Biochemist: The target is an IrrE N-terminal-like domain-containing protein from Weissella, possibly just one domain of it: MTDLINYLLFIAIRNDIKVVFSEDLDTYTPDLSVPSQRKVIINRNSNNNVSVAFRLAHELSHILFGSVEQNRVYAFSIGATKSSERIAHEQAMHIIAKYVFQDTPVEYRNYINFMESLGLPSYFEDMAREAVMQA

The starting design is a 67-residue minibinder: MTKEEIFEKFKKAMKDAGVKNEEKMMEALDEGVQWIEESDLDPEDSDQLIIEMYKYFMEQKAELASQ

The two are predicted to dock like this:
């Protein structure tokens, strides 16, 4: 987990994205992406069961792969009816899987362990499997 | 503008948005970020102000839910 977070922070630095870990937000407050400022705010007090690594990759993806939007701010939303949230989930899985499985042949890749290590609920299974197989 | 001036302007925009309209509150947060971009705040003050605005936004949203 620590190596993965360092990898994601390296991606952020390479792309001029500042990552701020905040201790001043309530436990229910979602992480925040601010693309116009190229900034991600991760709530250290979050009670979200999804891992910090996945949440970080998700917010980075709003900046790295997001479409042009009218708003300067995106708050994390798990009910992804909007395509921007679905894209961020998918791209986060691709980024992480590419790192995790870079030296692992396809036949040895375990997408269930991948999901469990990231705290991903089971409804992400198809998306996670695709990302792991295509890494 | 100073950090304090931007925050007061943001709080006014939140009040003008009305507590029942989350979309307008998001627009106020958007405007607050724009004012930071137009300012000469150093990076640490910019970060702190964004966090304070988001905290205020979430507190206002939570007050609606606690009726």
């Amino acid at each position: 987990m620590t190596d993965l977070i360092n990898y994601l922070l390296f991606i952020a630095i390479r792309n001029d994205i500042k990552v701020v870990f905040s201790e001043d937000l309530d436990t229910y407050t979602p992480d925040l992406s601010v693309p116009s400022q190229r900034k991600v705010i991760i709530n250290r007090n979050s009670n979200n069961n999804v891992s910090v690594a996945f949440r970080l990759a998700h917010e980075l993806s709003h900046i790295l792969f997001g479409s042009v939007e009218q708003n300067r701010v995106y708050a994390f939303s798990i009910g992804a009816t909007k395509s921007s949230e679905r894209i961020a989930h998918e791209q986060a899985m691709h980024i992480i899987a590419k790192y995790v499985f870079q030296d692992t042949p396809v036949e040895y890749r375990n997408y269930i362990n991948f999901m469990e290590s990231l705290g991903l609920p089971s409804y992400f299974e198809d998306m996670a499997r695709e990302a792991v197989m295509q890494a | 503008m100073t950090k304090e001036e931007i925050f007061e302007k943001f709080k006014k925009a939140m009040k003008d948005a009305g507590v029942k309209n989350e979309e307008k509150m998001m627009e106020a947060l958007d405007e607050g970020v724009q004012w930071i971009e137009e300012s000469d705040l150093d990076p640490e003050d910019s970060d702190q102000l964004i966090i304070e605005m988001y905290k205020y936004f979430m507190e206002q949203k939570a007050e609606l839910a606690s009726q």

Where do they meet?

Structural biologist: The binder's second helix lies against the target's Val34, Ser36, Gln37, Arg72 and Val73. Its third helix covers the target's strand residues Lys18, Leu32, Lys39 and Ile41, and a loop carrying Leu25, Thr29 and Pro30. Every structure and binding effect here is predicted by computation, not measured in a laboratory.

Biochemist: Call the best design so far the template, with each mutant made from it and compared with it. Which way does binding move with the binder swaps p.Asp30Ser/p.Tyr54Ala/p.Lys55Ile?

Structural biologist: Sharply downward in the prediction, with no reliable bound arrangement. In the template, Asp30 touches the target's Arg72 and hydrogen-bonds to its Val73 backbone. Tyr54 rests on the target's Leu25, Thr29 and Leu32 and hydrogen-bonds to its Pro30 backbone, while Lys55 only grazes that loop. Losing the large ring is a plausible cause, but the three swaps can't be separated.

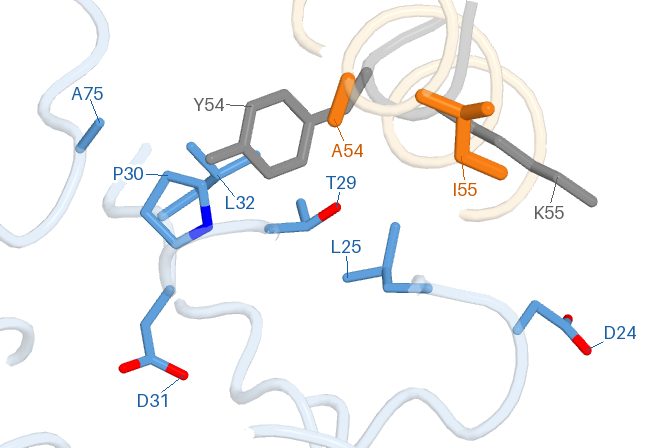
The p.Tyr54Ala/p.Lys55Ile swaps near the target's Leu25, Thr29, Pro30 and Leu32, with old side chains gray, new ones orange and target residues blue. In every panel, a dashed line is a polar contact in that particular model; only those that persist from model to model count as bonds in the text.

Biochemist: Would you expect p.Asp30Lys to bind less well than the template?

Structural biologist: No, I'd expect better binding. Lys30 keeps the hydrogen bond to the target's Val73 backbone and trades contact with Arg72 for Val73 and Ala75. The binder's Met26 also picks up the target's Ile78. Lysine's long hydrocarbon stem probably suits these nonpolar neighbors better than a short acid does. This mutant becomes the template.

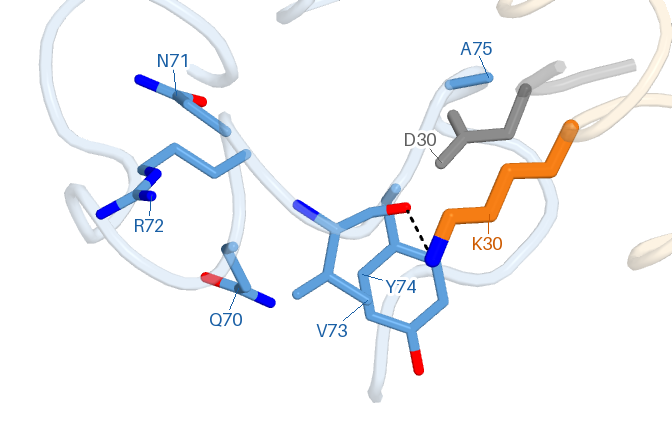
The p.Asp30Lys swap beside the target's Arg72, Val73 and Ala75.

Biochemist: Is p.Glu37Tyr an improvement?

Structural biologist: No, it's predicted to be a large step backward. The binder's Glu37 hydrogen-bonds to the target's Ser36 and Gln37, and with tyrosine there the complex can't be modelled with confidence. A bulky ring is presumably a poor substitute for a carboxylate at this polar spot.

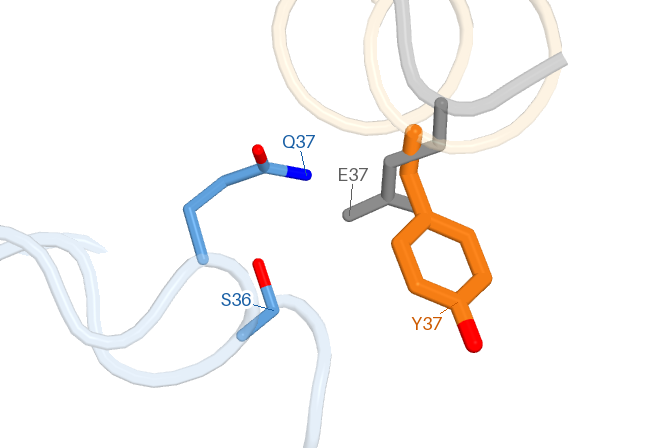
The p.Glu37Tyr swap next to the target's Ser36 and Gln37.

Biochemist: Is p.Asp47Trp predicted to be a stronger binder?

Structural biologist: No, it's computed to be far weaker, without a dependable binding position. The binder's Asp47 forms salt bridges with the target's Lys18 and Lys39. Tryptophan removes the negative charge and adds considerable bulk, and either could be responsible.

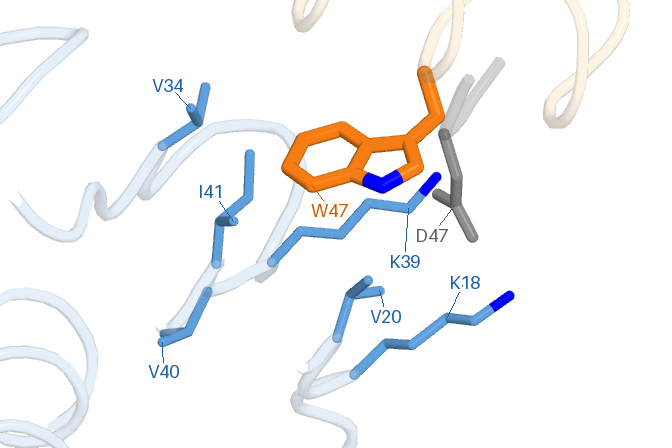
The p.Asp47Trp swap with the target's Lys18 and Lys39.

Biochemist: Does p.Leu29Ile cost us anything?

Structural biologist: Yes, some predicted binding is lost. In this template Leu29 leans on the target's Phe76, whereas isoleucine meets Val73 instead. The binder's Met26, Lys30 and Val33 also lose their respective contacts with the target's Ile78, Ala75 and Phe76. Branching closer to the backbone may disturb how the helix sits against that loop.

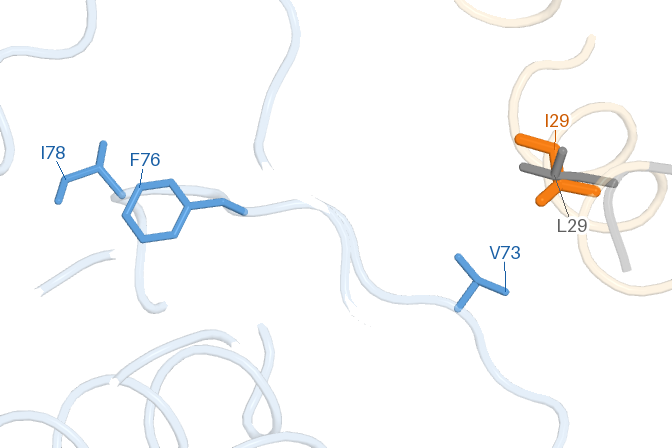
The p.Leu29Ile swap near the target's Val73, Phe76 and Ile78.

Biochemist: What direction does p.Ile51Gly take us?

Structural biologist: Predicted binding deteriorates badly, and the binder's placement becomes uncertain. Ile51 sits against the target's Leu25 and Ile41. Glycine leaves no side chain to cover that hydrophobic patch, and it may also loosen the helix.

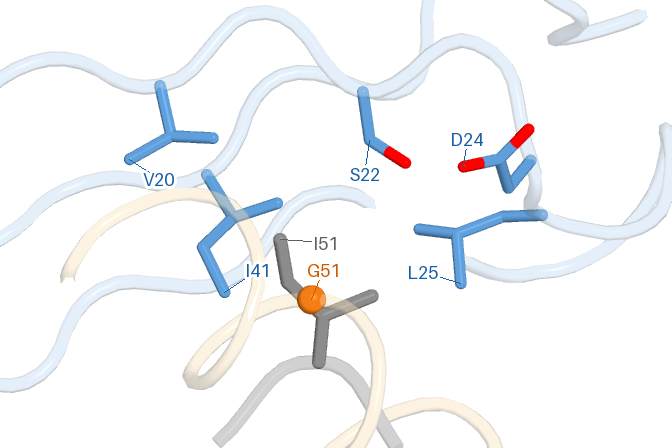
The p.Ile51Gly swap facing the target's Leu25 and Ile41.

Biochemist: Is weaker binding predicted for p.Ile36Val?

Structural biologist: No, comparable binding is predicted. Both side chains just brush the target's Gln37, so the missing carbon probably contributes little. The binder's Glu37 still touches that glutamine, though their hydrogen bond goes. The template stays.

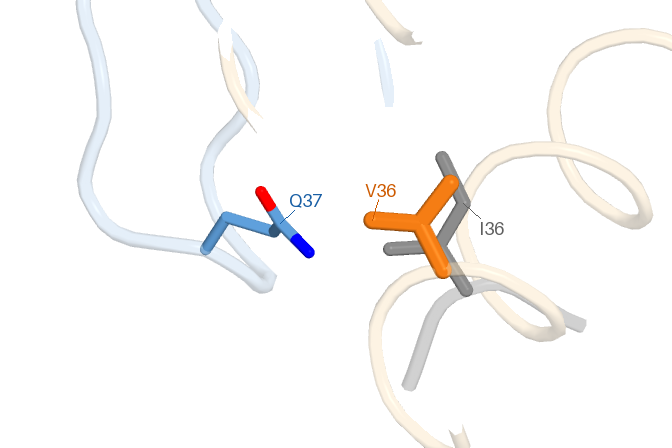
The p.Ile36Val swap beside the target's Gln37.

Biochemist: Does p.Glu37Leu improve on the template?

Structural biologist: No, it's a big predicted setback. Leucine can't make glutamate's hydrogen bonds and only skims the target's Ser36 and Gln37. Contacts with the target's Ala75, Phe76 and Ile78 fall away too. Taken with the tyrosine result, this suggests the position needs a good hydrogen-bond acceptor.

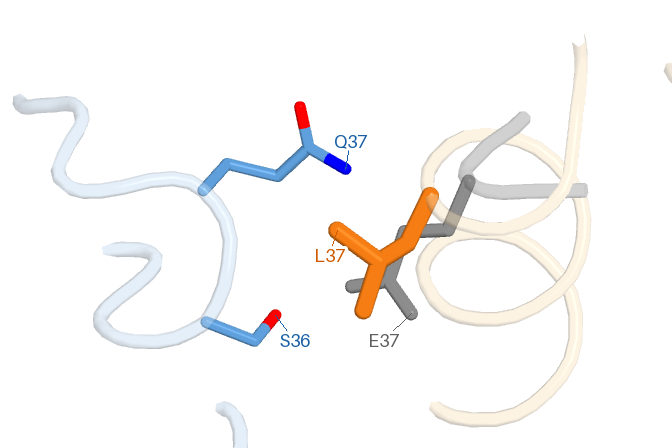
The p.Glu37Leu swap opposite the target's Ser36 and Gln37.

Biochemist: Is p.Ser46Thr expected to bind more strongly?

Structural biologist: No, it's modelled to bind about as well. Either residue makes only glancing contact with the target's Gln37 and Lys39, so there seems to be room for an extra methyl but little for it to do. The binder's Val33 loses touch with the target's Val34 at no evident cost, and we keep serine.

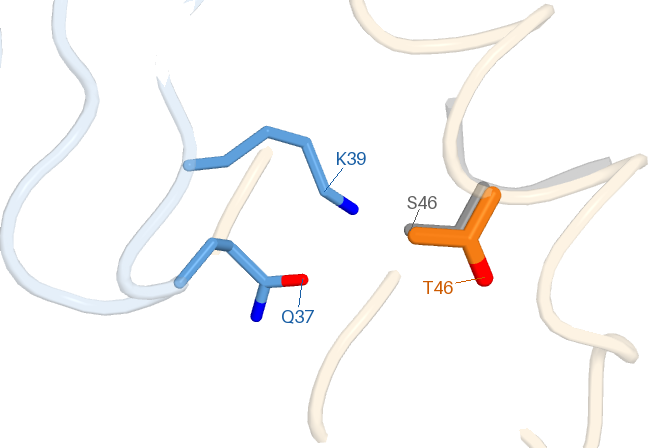
The p.Ser46Thr swap near the target's Gln37 and Lys39.

Biochemist: Is there a price for p.Leu29Ser/p.Lys30Tyr/p.Glu37Gln?

Structural biologist: Yes, computed binding drops. Ser29 still touches the target's Phe76, though with less nonpolar surface than leucine. Tyr30 keeps lysine's contacts with the target's Val73 and Ala75, adds Arg72, and moves the backbone hydrogen bond from Val73 to Arg72. The binder's new Gln37 loses both of glutamate's hydrogen bonds. That fits the other swaps at 37, but doesn't prove it's the cause.

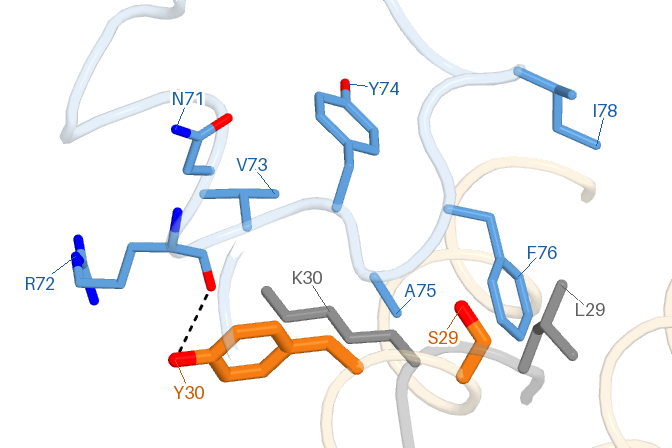
The p.Leu29Ser/p.Lys30Tyr swaps along the target's Arg72, Val73, Ala75 and Phe76.

Biochemist: Up or down for p.Ile51Leu?

Structural biologist: Steeply down, by prediction. Leucine has isoleucine's size and a similar hydrophobicity, yet no convincing complex emerges. Considering glycine as well, I infer that the patch formed by the target's Leu25 and Ile41 needs a particular shape as well as nonpolar bulk.

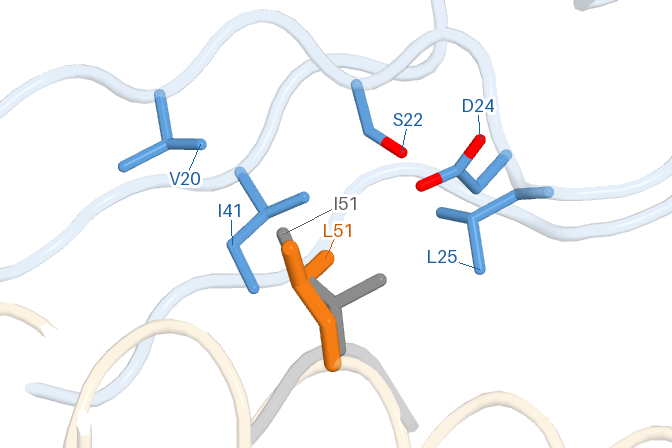
The p.Ile51Leu swap by the target's Leu25 and Ile41.

Biochemist: Would you expect p.Val33Ala to bind less well?

Structural biologist: Yes, much weaker binding is predicted. Val33 nestles among the target's Val34, Gln37, Ala75 and Phe76, while alanine has only a backbone hydrogen bond to Gln37. The binder's Glu37 loses both hydrogen bonds, and its Ile51 loses the target's Leu25. Despite some new contacts elsewhere, valine's two methyls seem important for seating the binder.

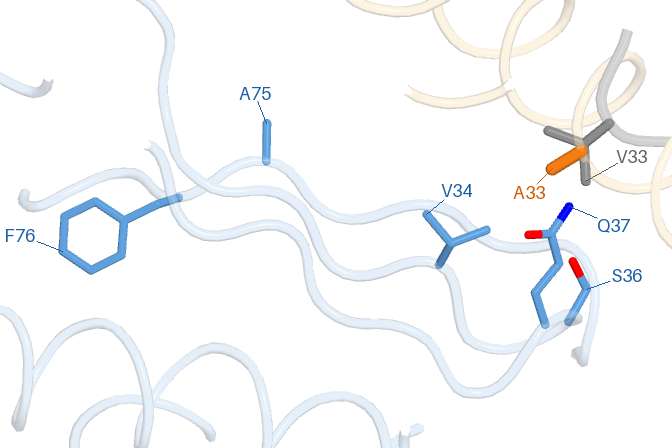
The p.Val33Ala swap amid the target's Val34, Gln37, Ala75 and Phe76.

Biochemist: Is p.Lys30Glu/p.Lys55Phe/p.Met58Phe a step forward?

Structural biologist: No, the prediction is a long step back. Glu30 keeps the bond to the target's Val73 backbone but shifts from Ala75 toward Asn71 and Arg72. Phe55 lies against the target's Leu25 and Asp26, where lysine hardly engaged the loop, and Phe58 adds Tyr28 and Thr29 to methionine's Pro30 contact. Meanwhile, the binder's Met26 and Leu29 let go of the target's Ile78 and Phe76. Added contacts evidently don't guarantee a better fit, and no one swap can be blamed.

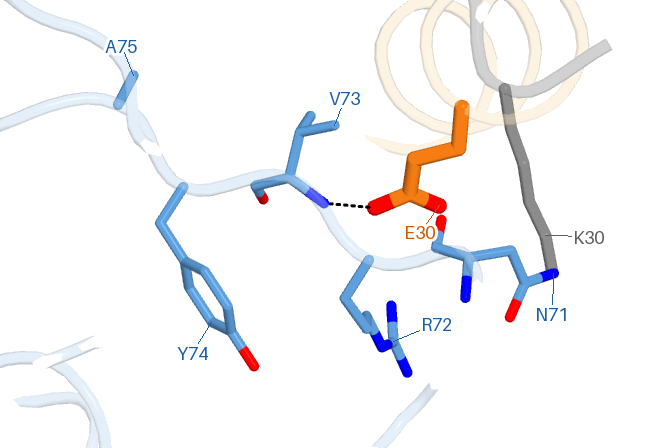
The p.Lys30Glu swap near the target's Asn71, Arg72, Val73 and Ala75.

Biochemist: Is p.Pro43Trp modelled as a stronger binder?

Structural biologist: No, a weaker one is predicted. Tryptophan rests against the target's Lys18, which proline scarcely reaches, but the binder's Lys30 loses the target's Ala75 and its Ile51 loses Leu25. The big ring may nudge the binder away from more useful contacts.

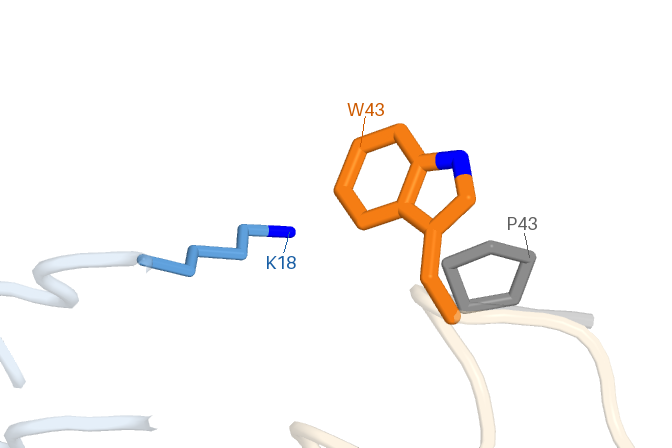
The p.Pro43Trp swap beside the target's Lys18.

Biochemist: Do we lose anything with p.Phe57Leu?

Structural biologist: No, it gains predicted binding and becomes the template. Phe57 touches the target's Ile78, while leucine has no persistent target contact. The second helix changes partners: Met26 moves from the target's Ile78 to Val73, Leu29 loses Phe76 and gains Leu32, and Lys30 trades Ala75 for Asn71. The smaller side chain may let the binder settle differently, but the contacts don't clearly explain the gain.

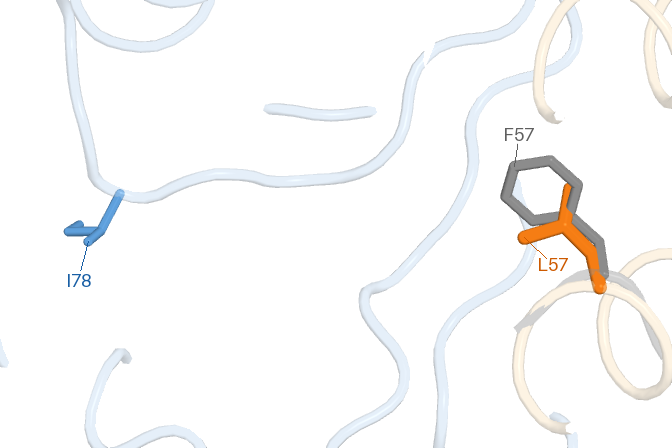
The p.Phe57Leu swap near the target's Ile78.

Biochemist: Which way does p.Leu29Phe/p.Glu31Gln/p.Glu37Asp shift binding?

Structural biologist: Neither way in the prediction, so the template stands. Phe29 meets the target's Leu32 and Val73, just as leucine now does, and position 31 makes no lasting target contact with either residue. Asp37 hydrogen-bonds to the target's Ser36 and Gln37, where glutamate in this template bonds only to Ser36. A shorter acid appears acceptable, at least in this combination.

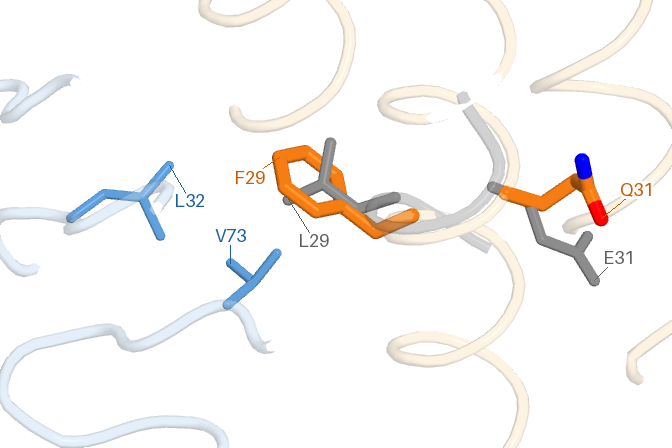
The p.Leu29Phe/p.Glu31Gln swaps, shown with the target's Leu32 and Val73.

Biochemist: Is weaker binding expected for p.Ile50Tyr?

Structural biologist: Yes, far weaker binding is expected, with no trustworthy docking arrangement. Ile50 contacts the target's Ile41 on the strand surface. Tyrosine's long, rigid ring and polar tip probably don't fit the space available.

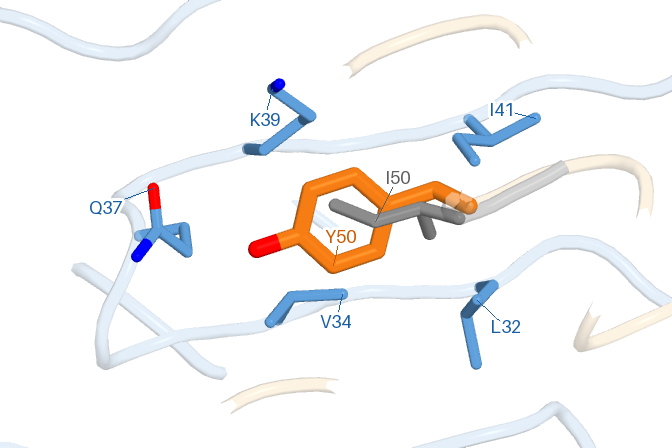
The p.Ile50Tyr swap among the target's Leu32, Val34, Lys39 and Ile41.

Biochemist: Is p.Leu29Phe/p.Ile36Glu/p.Glu59Arg an improvement over the template?

Structural biologist: Yes, a predicted improvement, and it's carried forward. Phe29 keeps the target's Leu32 and exchanges Val73 for Phe76, which the binder's Lys30 and Val33 now touch too. Glu36 hydrogen-bonds to the target's Gln37, which isoleucine merely grazed. Arg59 forms a salt bridge with the target's Asp26, a partner the like-charged glutamate didn't engage. The new polar pairs are plausible contributors, since Phe29 brought no net gain in its other combination, but none of the swaps is isolated.

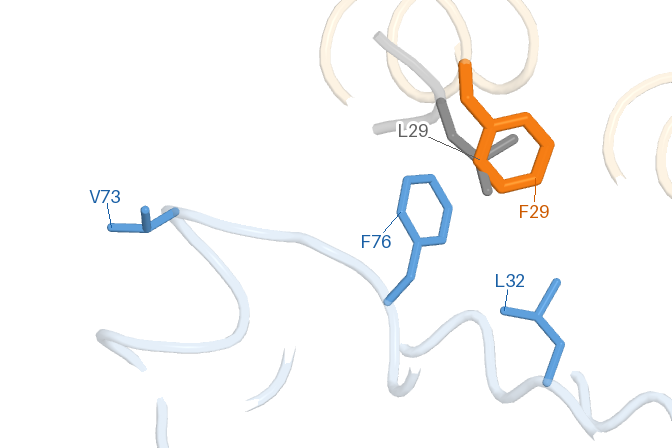
The p.Leu29Phe swap with the target's Leu32, Val73 and Phe76.

Biochemist: Which design comes out best overall?

Structural biologist: That one, carrying p.Leu29Phe/p.Asp30Lys/p.Ile36Glu/p.Phe57Leu/p.Glu59Arg. It's predicted to bind far better than the start, with a confidently modelled interface. Its sequence is: MTKEEIFEKFKKAMKDAGVKNEEKMMEAFKEGVQWEEESDLDPEDSDQLIIEMYKYLMRQKAELASQ

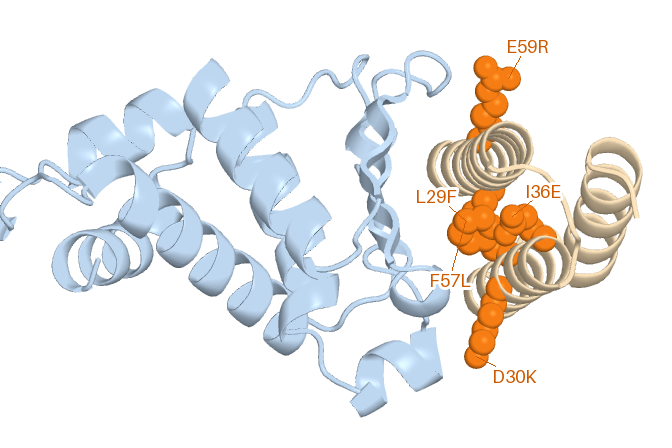
The whole final complex, with the target pale blue, the binder pale orange and side chains that differ from the start as orange spheres.

Biochemist: So what does this target want from a binder?

Structural biologist: On the third helix, the predictions favor an acid at 47 for the target's Lys18 and Lys39, and isoleucines at 50 and 51 against the surface around its Lys39, Ile41 and Leu25. Tyr54 covers the target's Leu25, Thr29, Pro30, Leu32 and Ile78 and bonds to the Pro30 backbone, though it's never swapped alone. Leucine is preferred to phenylalanine at 57.

On the second helix, they favor leucine or phenylalanine at 29, lysine at 30 and valine at 33, gathered with Met26 around the target's Ala75, Phe76 and Ile78. An acid at 37 is worth keeping, even though it isn't among the final design's main contacts. Glu36 for the target's Gln37 and Arg59 for its Asp26 are supported only together with Phe29.

The predictions argue against large aromatics at 37, 43, 47 and 50, leucine at 37, and shrinking 33 or 51. Even exchanging leucine and isoleucine is disfavored at 29 and 51, where shape seems to matter as well as hydrophobicity.